Design review: a 73-residue minibinder against a BTB domain-containing protein

The target is a BTB domain-containing protein from Cellia.

Target sequence: MCKGFHSLQRDGQMVDVTIAAGGKIFKAHKLVLSVCSPYFQKIFLEHPSQHPILFMTDVNSHHMAGLLDFMYSGQVNVKYEDLPNFLKVAEALQVKGLHGEVGSLPVRTRRR

Starting binder sequence: SSEEEIIKYLASRLKYFYEEENLSFSEFIRLLQEIFDEYPEVRIEENPEKGTFDISFSENYQWFMRILLLAIN

Here is the predicted structure of the unmutated complex.
């Protein structure tokens, strides 16, 4: 069980990036975002800053919160009716494990 | 266990590069992604009682997060 980063994120400890999405503010760790998302990785590597503030247009707060939960805890519960929109945002942000097939259920990717 | 020993080994290797060598952010991220890219599996399970899809990373993701925590502490 990975308690360290999830607890740090929820308590705002050691956070070094701020995300504004859908009128809400989320604090996070560049390290976690960079590993889970080449989209965020590119931003942080190309525009280094001690504490960047990212304004995420076209991402509502519900989807941002769900993606952060997935990155930090390794799991998220998504209502049936919201799954297509959730996956669309995950694809736009290149979240590992969640992007791929548009309009279908995500499938488990197996590697050897 | 051998799993715990592997996690500790990887964390100490990353801690050495992250804290002792003043590794650049890009170099540290590259090392982490080599480890993480080896293990990213995602499961999707239907939960009809809640009307949700429960989406989760495999057990290896929990290893990854433990490695990160140990390396930066």

Nothing here was measured at the bench: the structures and the effects on binding are all computed predictions. Each variant is compared with the reference, meaning the best design up to that point.

The first variant carried D54N, in the binder's second strand. Binding-wise, it was predicted to be greatly improved. D54 had hydrogen-bonded to the target's N77; N54 kept that bond and added one to the target's Q75. Asparagine has no charge and carries an amide, like the side chains of Q75 and N77, which probably suits this polar spot better than a carboxylate. Nearby contacts changed in both directions, with M65 gaining the target's C36 and F57 losing its K96. D54N was carried forward into the reference.

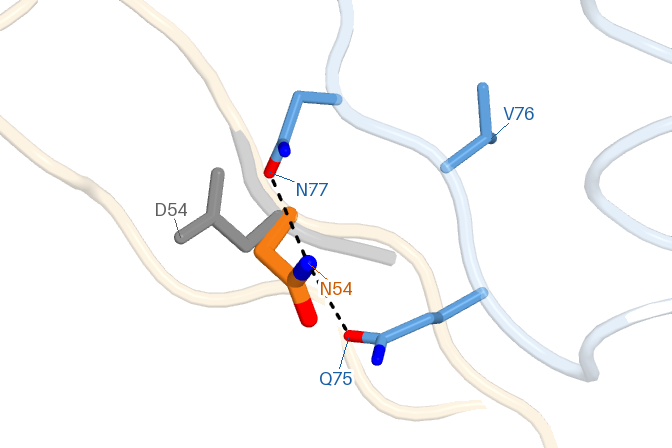
Close-up of D54N beside the target's Q75, V76 and N77, with the old side chain in gray, the new one in orange and the target's residues in blue. Throughout, dashed lines are the polar contacts of just the one model drawn; the text follows the consensus of the predictions, so the two can differ.

The next variant changed G51K, at the start of the same strand. Carrying G51K, the binder was predicted to form an interaction with the target about as strong as that of the reference. The backbone of residue 51 hydrogen-bonds to the backbone of the target's Y80, and this survived the mutation. The lysine side chain also lay against Y80, while I55 lost its contact with the target's V76. The pairing here probably depends little on the side chain, since the backbone makes the bond. The reference kept G51.

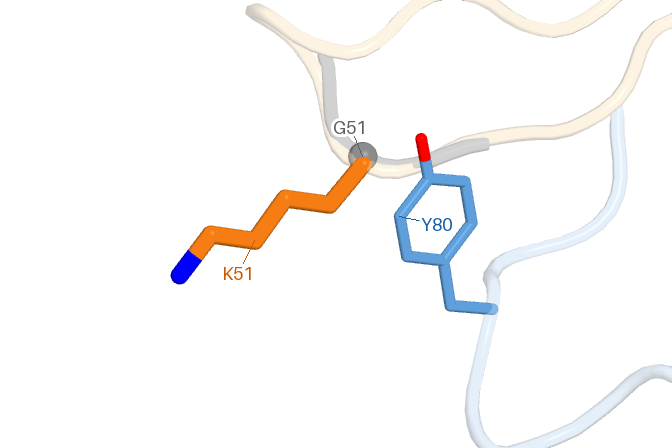
Close-up of G51K next to the target's Y80.

E46F came next, in the binder's first strand. In this variant, the interaction with the target was predicted to be weakened. E46 had made only slight contact with the target's Y80, and F46 did no better. Meanwhile V42 lost its packing on the target's F70, and I55 lost F70 and V76, though F53 picked up V107. The aromatic ring brought more hydrophobic surface but no firmer hold on Y80, and the lost contacts nearby may explain the decline. E46 stayed.

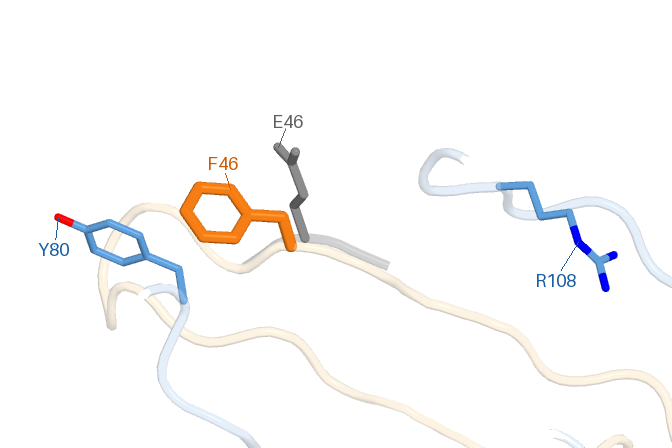
Close-up of E46F with the target's Y80 and R108.

N54H then tested the position changed in the first variant. When it was introduced into the reference, predicted binding to the target held steady. Both residues hydrogen-bonded to the target's Q75 and N77, and the histidine also packed on Q75. Histidine is another polar side chain able to hydrogen-bond, which is probably why it could stand in for asparagine, but the extra packing brought no visible benefit. The reference kept N54.

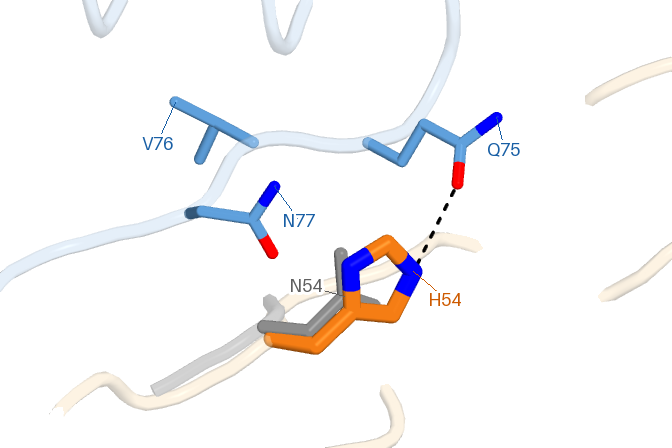
Close-up of N54H with the target's Q75, V76 and N77.

The following variant combined F25M, in the second helix, with G51D, in the second strand. With both mutations applied, binding to the target was presumably reduced. F25 had packed on the target's K30, L31, F44 and L45; M25 kept only L31. D51 preserved the backbone hydrogen bond to Y80. Losing the broad aromatic ring is a plausible cause, but the aspartate also added a negative charge, and the two mutations were never separated. Neither was kept.

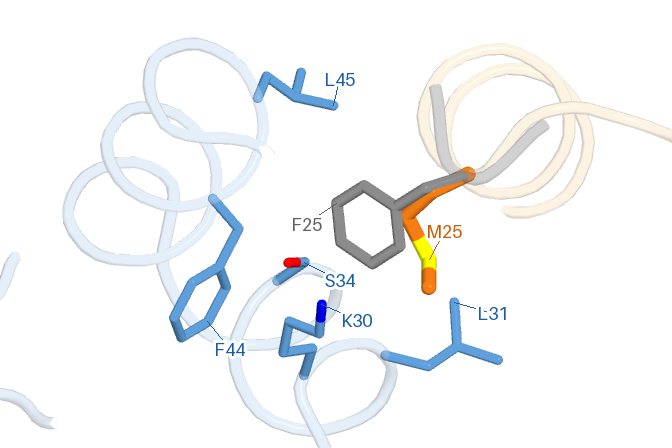
Close-up of F25M with the target's K30, L31, S34, F44 and L45.

G51S returned to the start of the second strand. Binding-wise, this variant was predicted to be essentially unchanged. As with lysine, the backbone bond to Y80 stayed in place and the new side chain touched that tyrosine. A small polar side chain and a long charged one thus gave the same result, which fits a position where the backbone does most of the work. G51 remained in the reference.

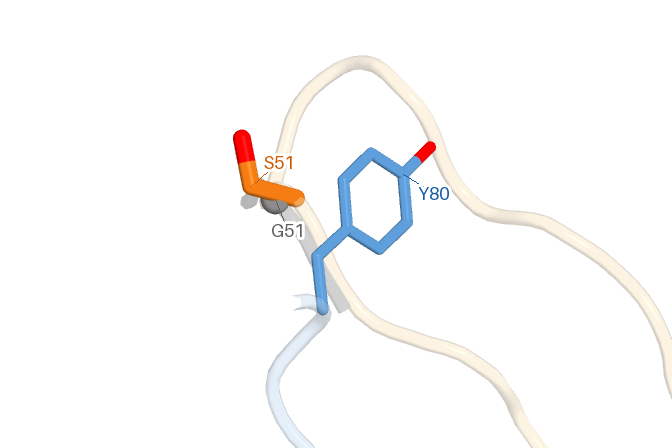
Close-up of G51S next to the target's Y80.

M65Y, in the third helix, was the next mutation. Carrying it, the binder was predicted to form an interaction with the target much weaker than that of the reference. M65 had packed on the target's V32 and C36, whereas the modelled position of Y65 was too uncertain to assign it any contacts. Tyrosine is bulkier and more rigid than methionine and carries a polar hydroxyl, so it may fit poorly against this nonpolar patch. M65 was retained.

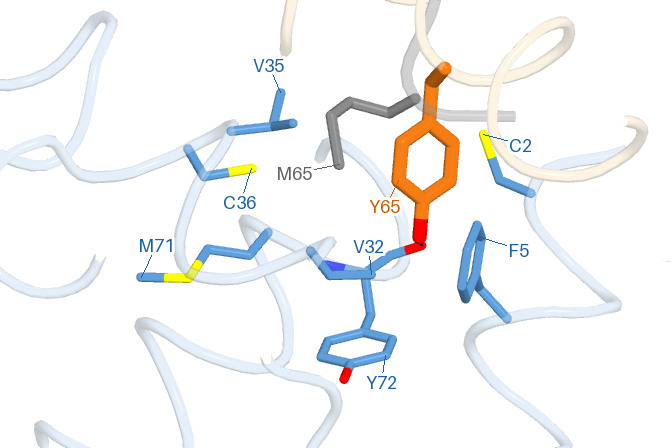
Close-up of M65Y with surrounding target residues including V32, V35, C36 and Y72.

I44Y followed, in the first strand. In this variant, the interaction with the target was predicted to be preserved. I44 had no lasting contact with the target, while Y44 packed on its L105 and P106. Elsewhere F36 gained the target's V35, but F64 lost that same residue and I55 lost F70. The new aromatic contacts may simply have been offset by those losses. The reference kept I44.

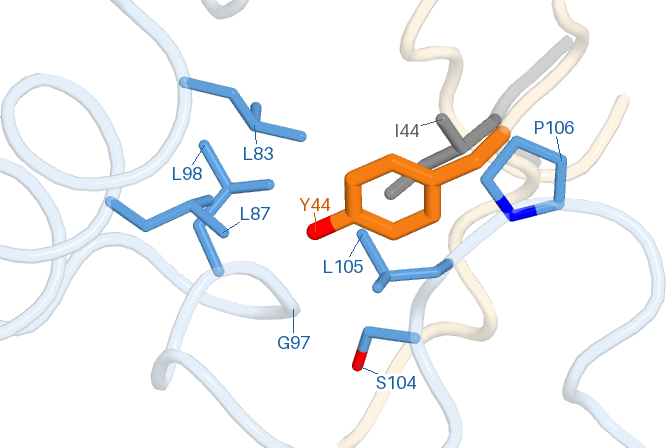
Close-up of I44Y near target residues including L98, L105 and P106.

N73V altered the binder's last residue, in a loop after the third helix. When it was introduced into the reference, predicted binding to the target held steady. N73 had packed on the target's L8 and M14; V73 kept L8 and lost M14, while R66 gained M1. Exchanging a polar side chain for a nonpolar one made little difference, which suggests that this chain end contributes modestly. N73 stayed.

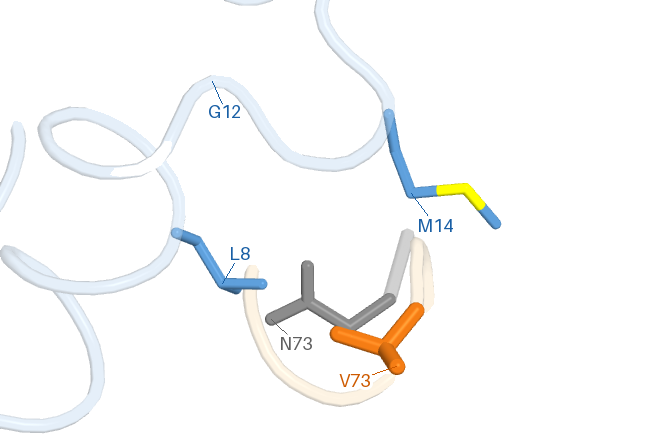
Close-up of N73V with the target's L8, G12 and M14.

The next variant paired E45D, in the first strand, with L68R, in the third helix. With both applied, binding to the target was presumably much reduced. E45 had no steady contact with the target, and L68 only grazed its L31 and V35. Neither new residue could be placed with confidence. A charged arginine near nonpolar L31 and V35 is a likely source of trouble, but E45D was present too, so the blame cannot be assigned. Both mutations were dropped.

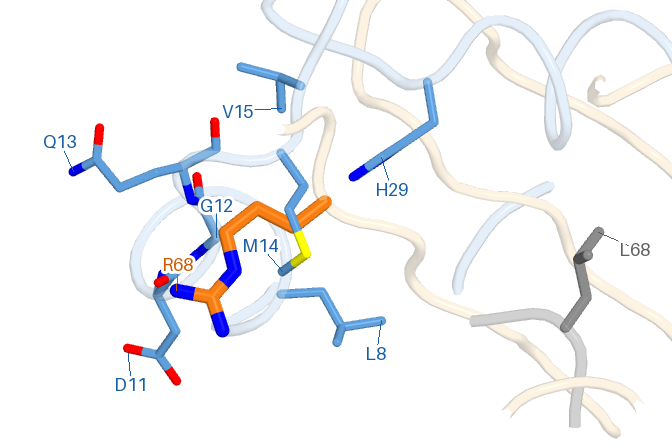
Close-up of L68R, with the variant laid onto the earlier design's pose, near target residues including L8, M14 and H29.

I29V shortened a side chain in the second helix. Binding-wise, the variant was predicted to be essentially unchanged. I29 had packed on the target's L31, S34 and Q41; V29 gave up L31 and kept the other two. Neighbors made new contacts: L32 and F36 packed on V35, and the Q33 side chain hydrogen-bonded to the backbone of S34. Valine is only slightly smaller and equally nonpolar, which probably explains the tolerance. I29 remained.

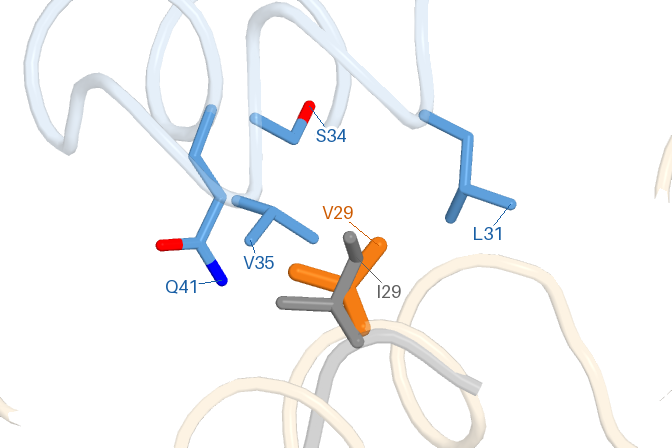
Close-up of I29V with the target's L31, S34, V35 and Q41.

Another double variant joined F36I, in the second helix, to F53Y, in the second strand. Carrying both, the binder was predicted to form an interaction with the target far stronger than that of the reference. F36 had no steady contact there, while I36 packed on the target's V35. Y53 repeated the contacts of F53: packing on Y80 and L83, and a backbone hydrogen bond with V78. The binder also shifted on the target, bringing I29 and L32 onto V35 and the Q33 side chain to the backbone of S34, while F25 lost L45 and V42 lost F70. The fuller contact around V35 may account for the gain, but the pair was not split, so neither mutation can claim it. Both entered the reference, alongside D54N.

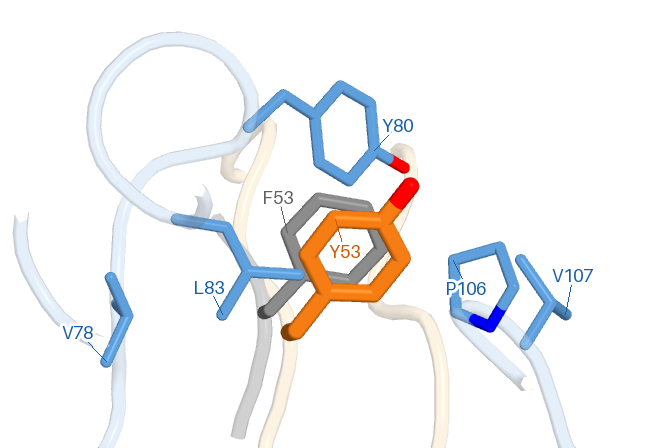
Close-up of F53Y with target residues including V78, Y80 and L83.

Q62Y, in the third helix, was tried on this new reference. In this variant, the interaction with the target was predicted to be greatly weakened. Q62 had packed on the target's G74; Y62 packed on S73 instead, and the binder's pose moved. I29 and Q33 lost V35, and D37 lost its salt bridge with K96, although M65 gained C36 and L68 gained L31. The bulkier ring may have forced the shift that cost those contacts. Q62 was kept.

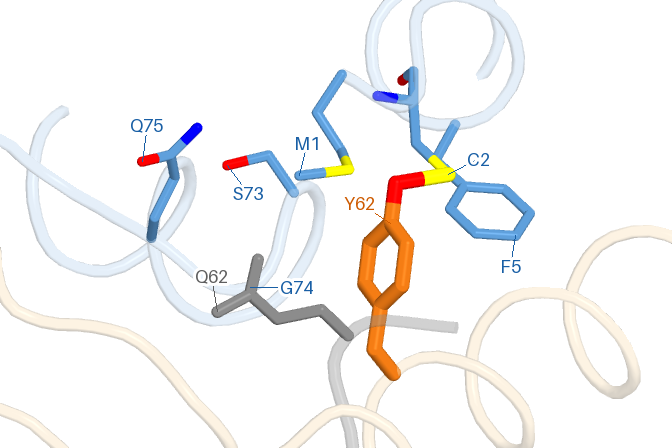
Close-up of Q62Y with target residues including M1, F5, S73, G74 and Q75.

S56K came next, in the second strand. When it was introduced into the reference, predicted binding to the target held steady. Serine and lysine both packed on the target's Q75. With lysine in place, N54 also hydrogen-bonded to the backbone of V76, and Q62 to Q75, yet these additions produced no clear gain. The site appears to accept either a short polar side chain or a long charged one. S56 stayed.

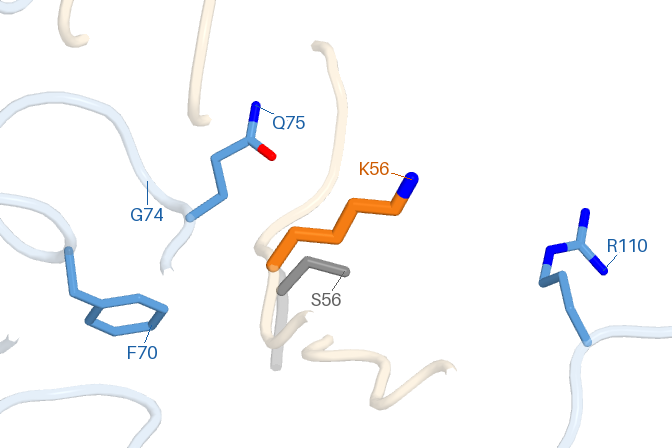
Close-up of S56K with the target's F70, G74, Q75 and R110.

Y53Q revisited a position changed in the earlier double variant. With it applied, binding to the target was presumably maintained. Glutamine kept everything listed for tyrosine: packing on the target's Y80 and L83, and the backbone hydrogen bond with V78. An aromatic ring therefore does not seem essential here, provided the side chain still reaches those two residues. The reference kept Y53.

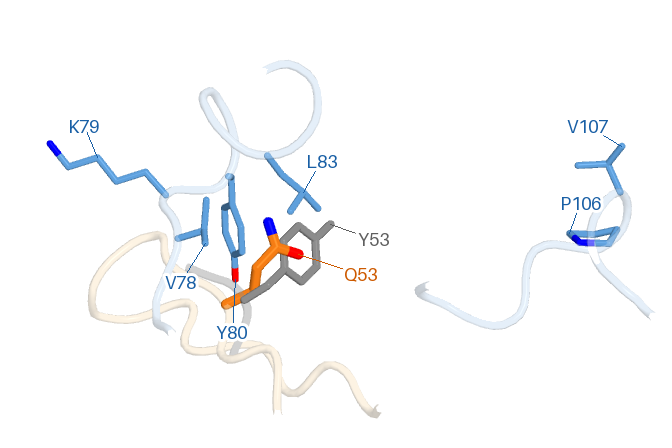
Close-up of Y53Q with target residues including V78, Y80 and L83.

The next variant combined N22Y, in a loop, with L69Q, in the third helix. Binding-wise, it was predicted to be severely impaired. N22 had packed on the target's C2, and Y22 made no steady contact. L69 had packed on Y72, while Q69 turned up against G4 and F5. L32 also lost L31, E46 lost Y80 and Q62 lost G74. Putting a polar amide in place of a nonpolar leucine may have hurt, but the tyrosine could have contributed as well. Neither mutation was adopted.

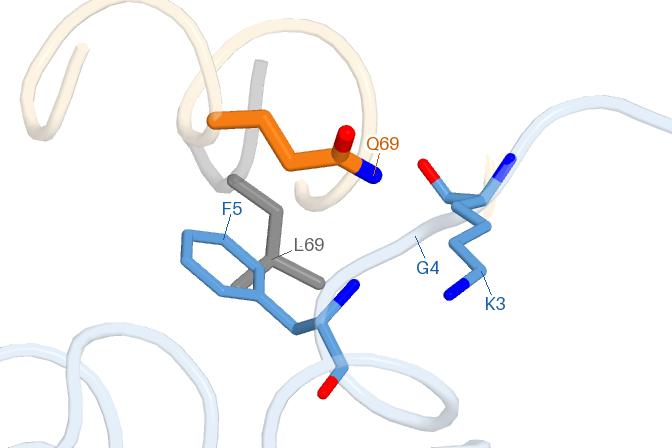
Close-up of L69Q, with the old binder laid onto the new pose, beside the target's K3, G4 and F5.

The last variant carried F57A, at the end of the second strand. Carrying F57A, the binder was predicted to form an interaction with the target stronger than that of the reference. F57 had packed on the target's F70, G74, K96 and G97; A57 kept F70 and G74, along with the backbone hydrogen bond to G74. Q33 then packed on K96, and the side chains of Y61 and Q62 hydrogen-bonded to the backbone of M71 and to Q75. The smaller side chain may leave room for these contacts, which could outweigh the ones lost. F57A joined the reference.

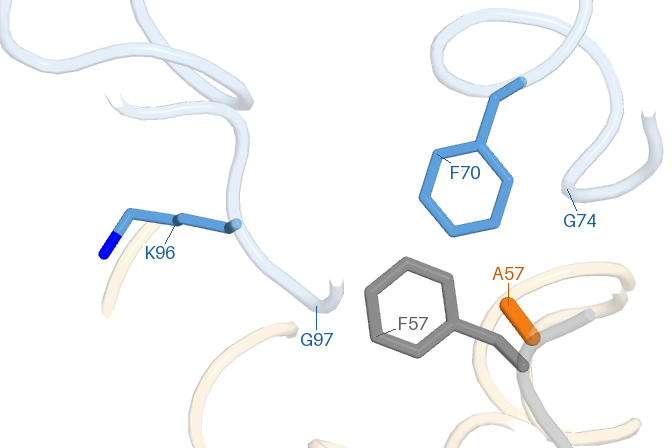
Close-up of F57A with the target's F70, G74, K96 and G97.

That made this the best design overall, predicted to bind far better than the starting one. It carries D54N, F36I, F53Y and F57A.

Final binder sequence: SSEEEIIKYLASRLKYFYEEENLSFSEFIRLLQEIIDEYPEVRIEENPEKGTYNISASENYQWFMRILLLAIN

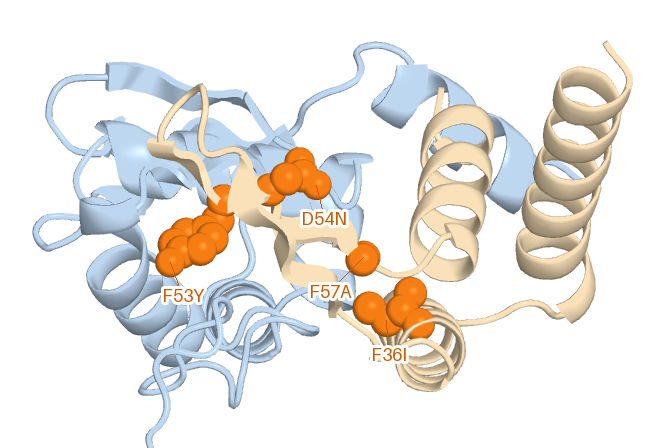
The whole final complex, with the target in pale blue, the binder in pale orange and the side chains that differ from the start shown as orange spheres.

For the next binder, the predictions favor a nonpolar helical face against the target's L31, V32, V35 and C36. In the final model, F25, F28, I29, L32, I36 and M65 supply it. Isoleucine or valine serves at 29, and methionine is preferred to tyrosine at 65. Keeping phenylalanine at 25 is sensible, though its loss was tested only alongside G51D. Leucine at 68 and 69 is likewise the safer choice, since both polar replacements came with large predicted losses, each in company with another mutation. Isoleucine at 36 also arrived with a partner, so its own value is unproven.

The second strand should keep its backbone pairing with the target's G74, V76, V78 and Y80, made from binder positions 57, 55, 53 and 51. Side chains matter unevenly along it. Position 54 wants a neutral polar group facing Q75 and N77: asparagine was predicted to be much better than aspartate, and histidine about equal to asparagine. Position 57 favors small alanine over phenylalanine. Positions 51, 53 and 56 look more forgiving, accepting lysine or serine at 51, tyrosine or glutamine at 53, and serine or lysine at 56; aspartate at 51 remains unresolved.

Around this core, glutamine at 62 suits the polar surface near G74 and Q75, and tyrosine there is best avoided, as is phenylalanine at 46. Q33 and D37 offer polar and charged contacts to S34, Q41 and K96 that seem worth preserving, although neither was mutated. Positions 44 and 73 tolerated the changes tried and promise less. The broader lesson is that added bulk or an extra contact did not reliably improve predicted binding; the better guide was whether a mutation suited its surroundings while leaving the neighboring contacts intact.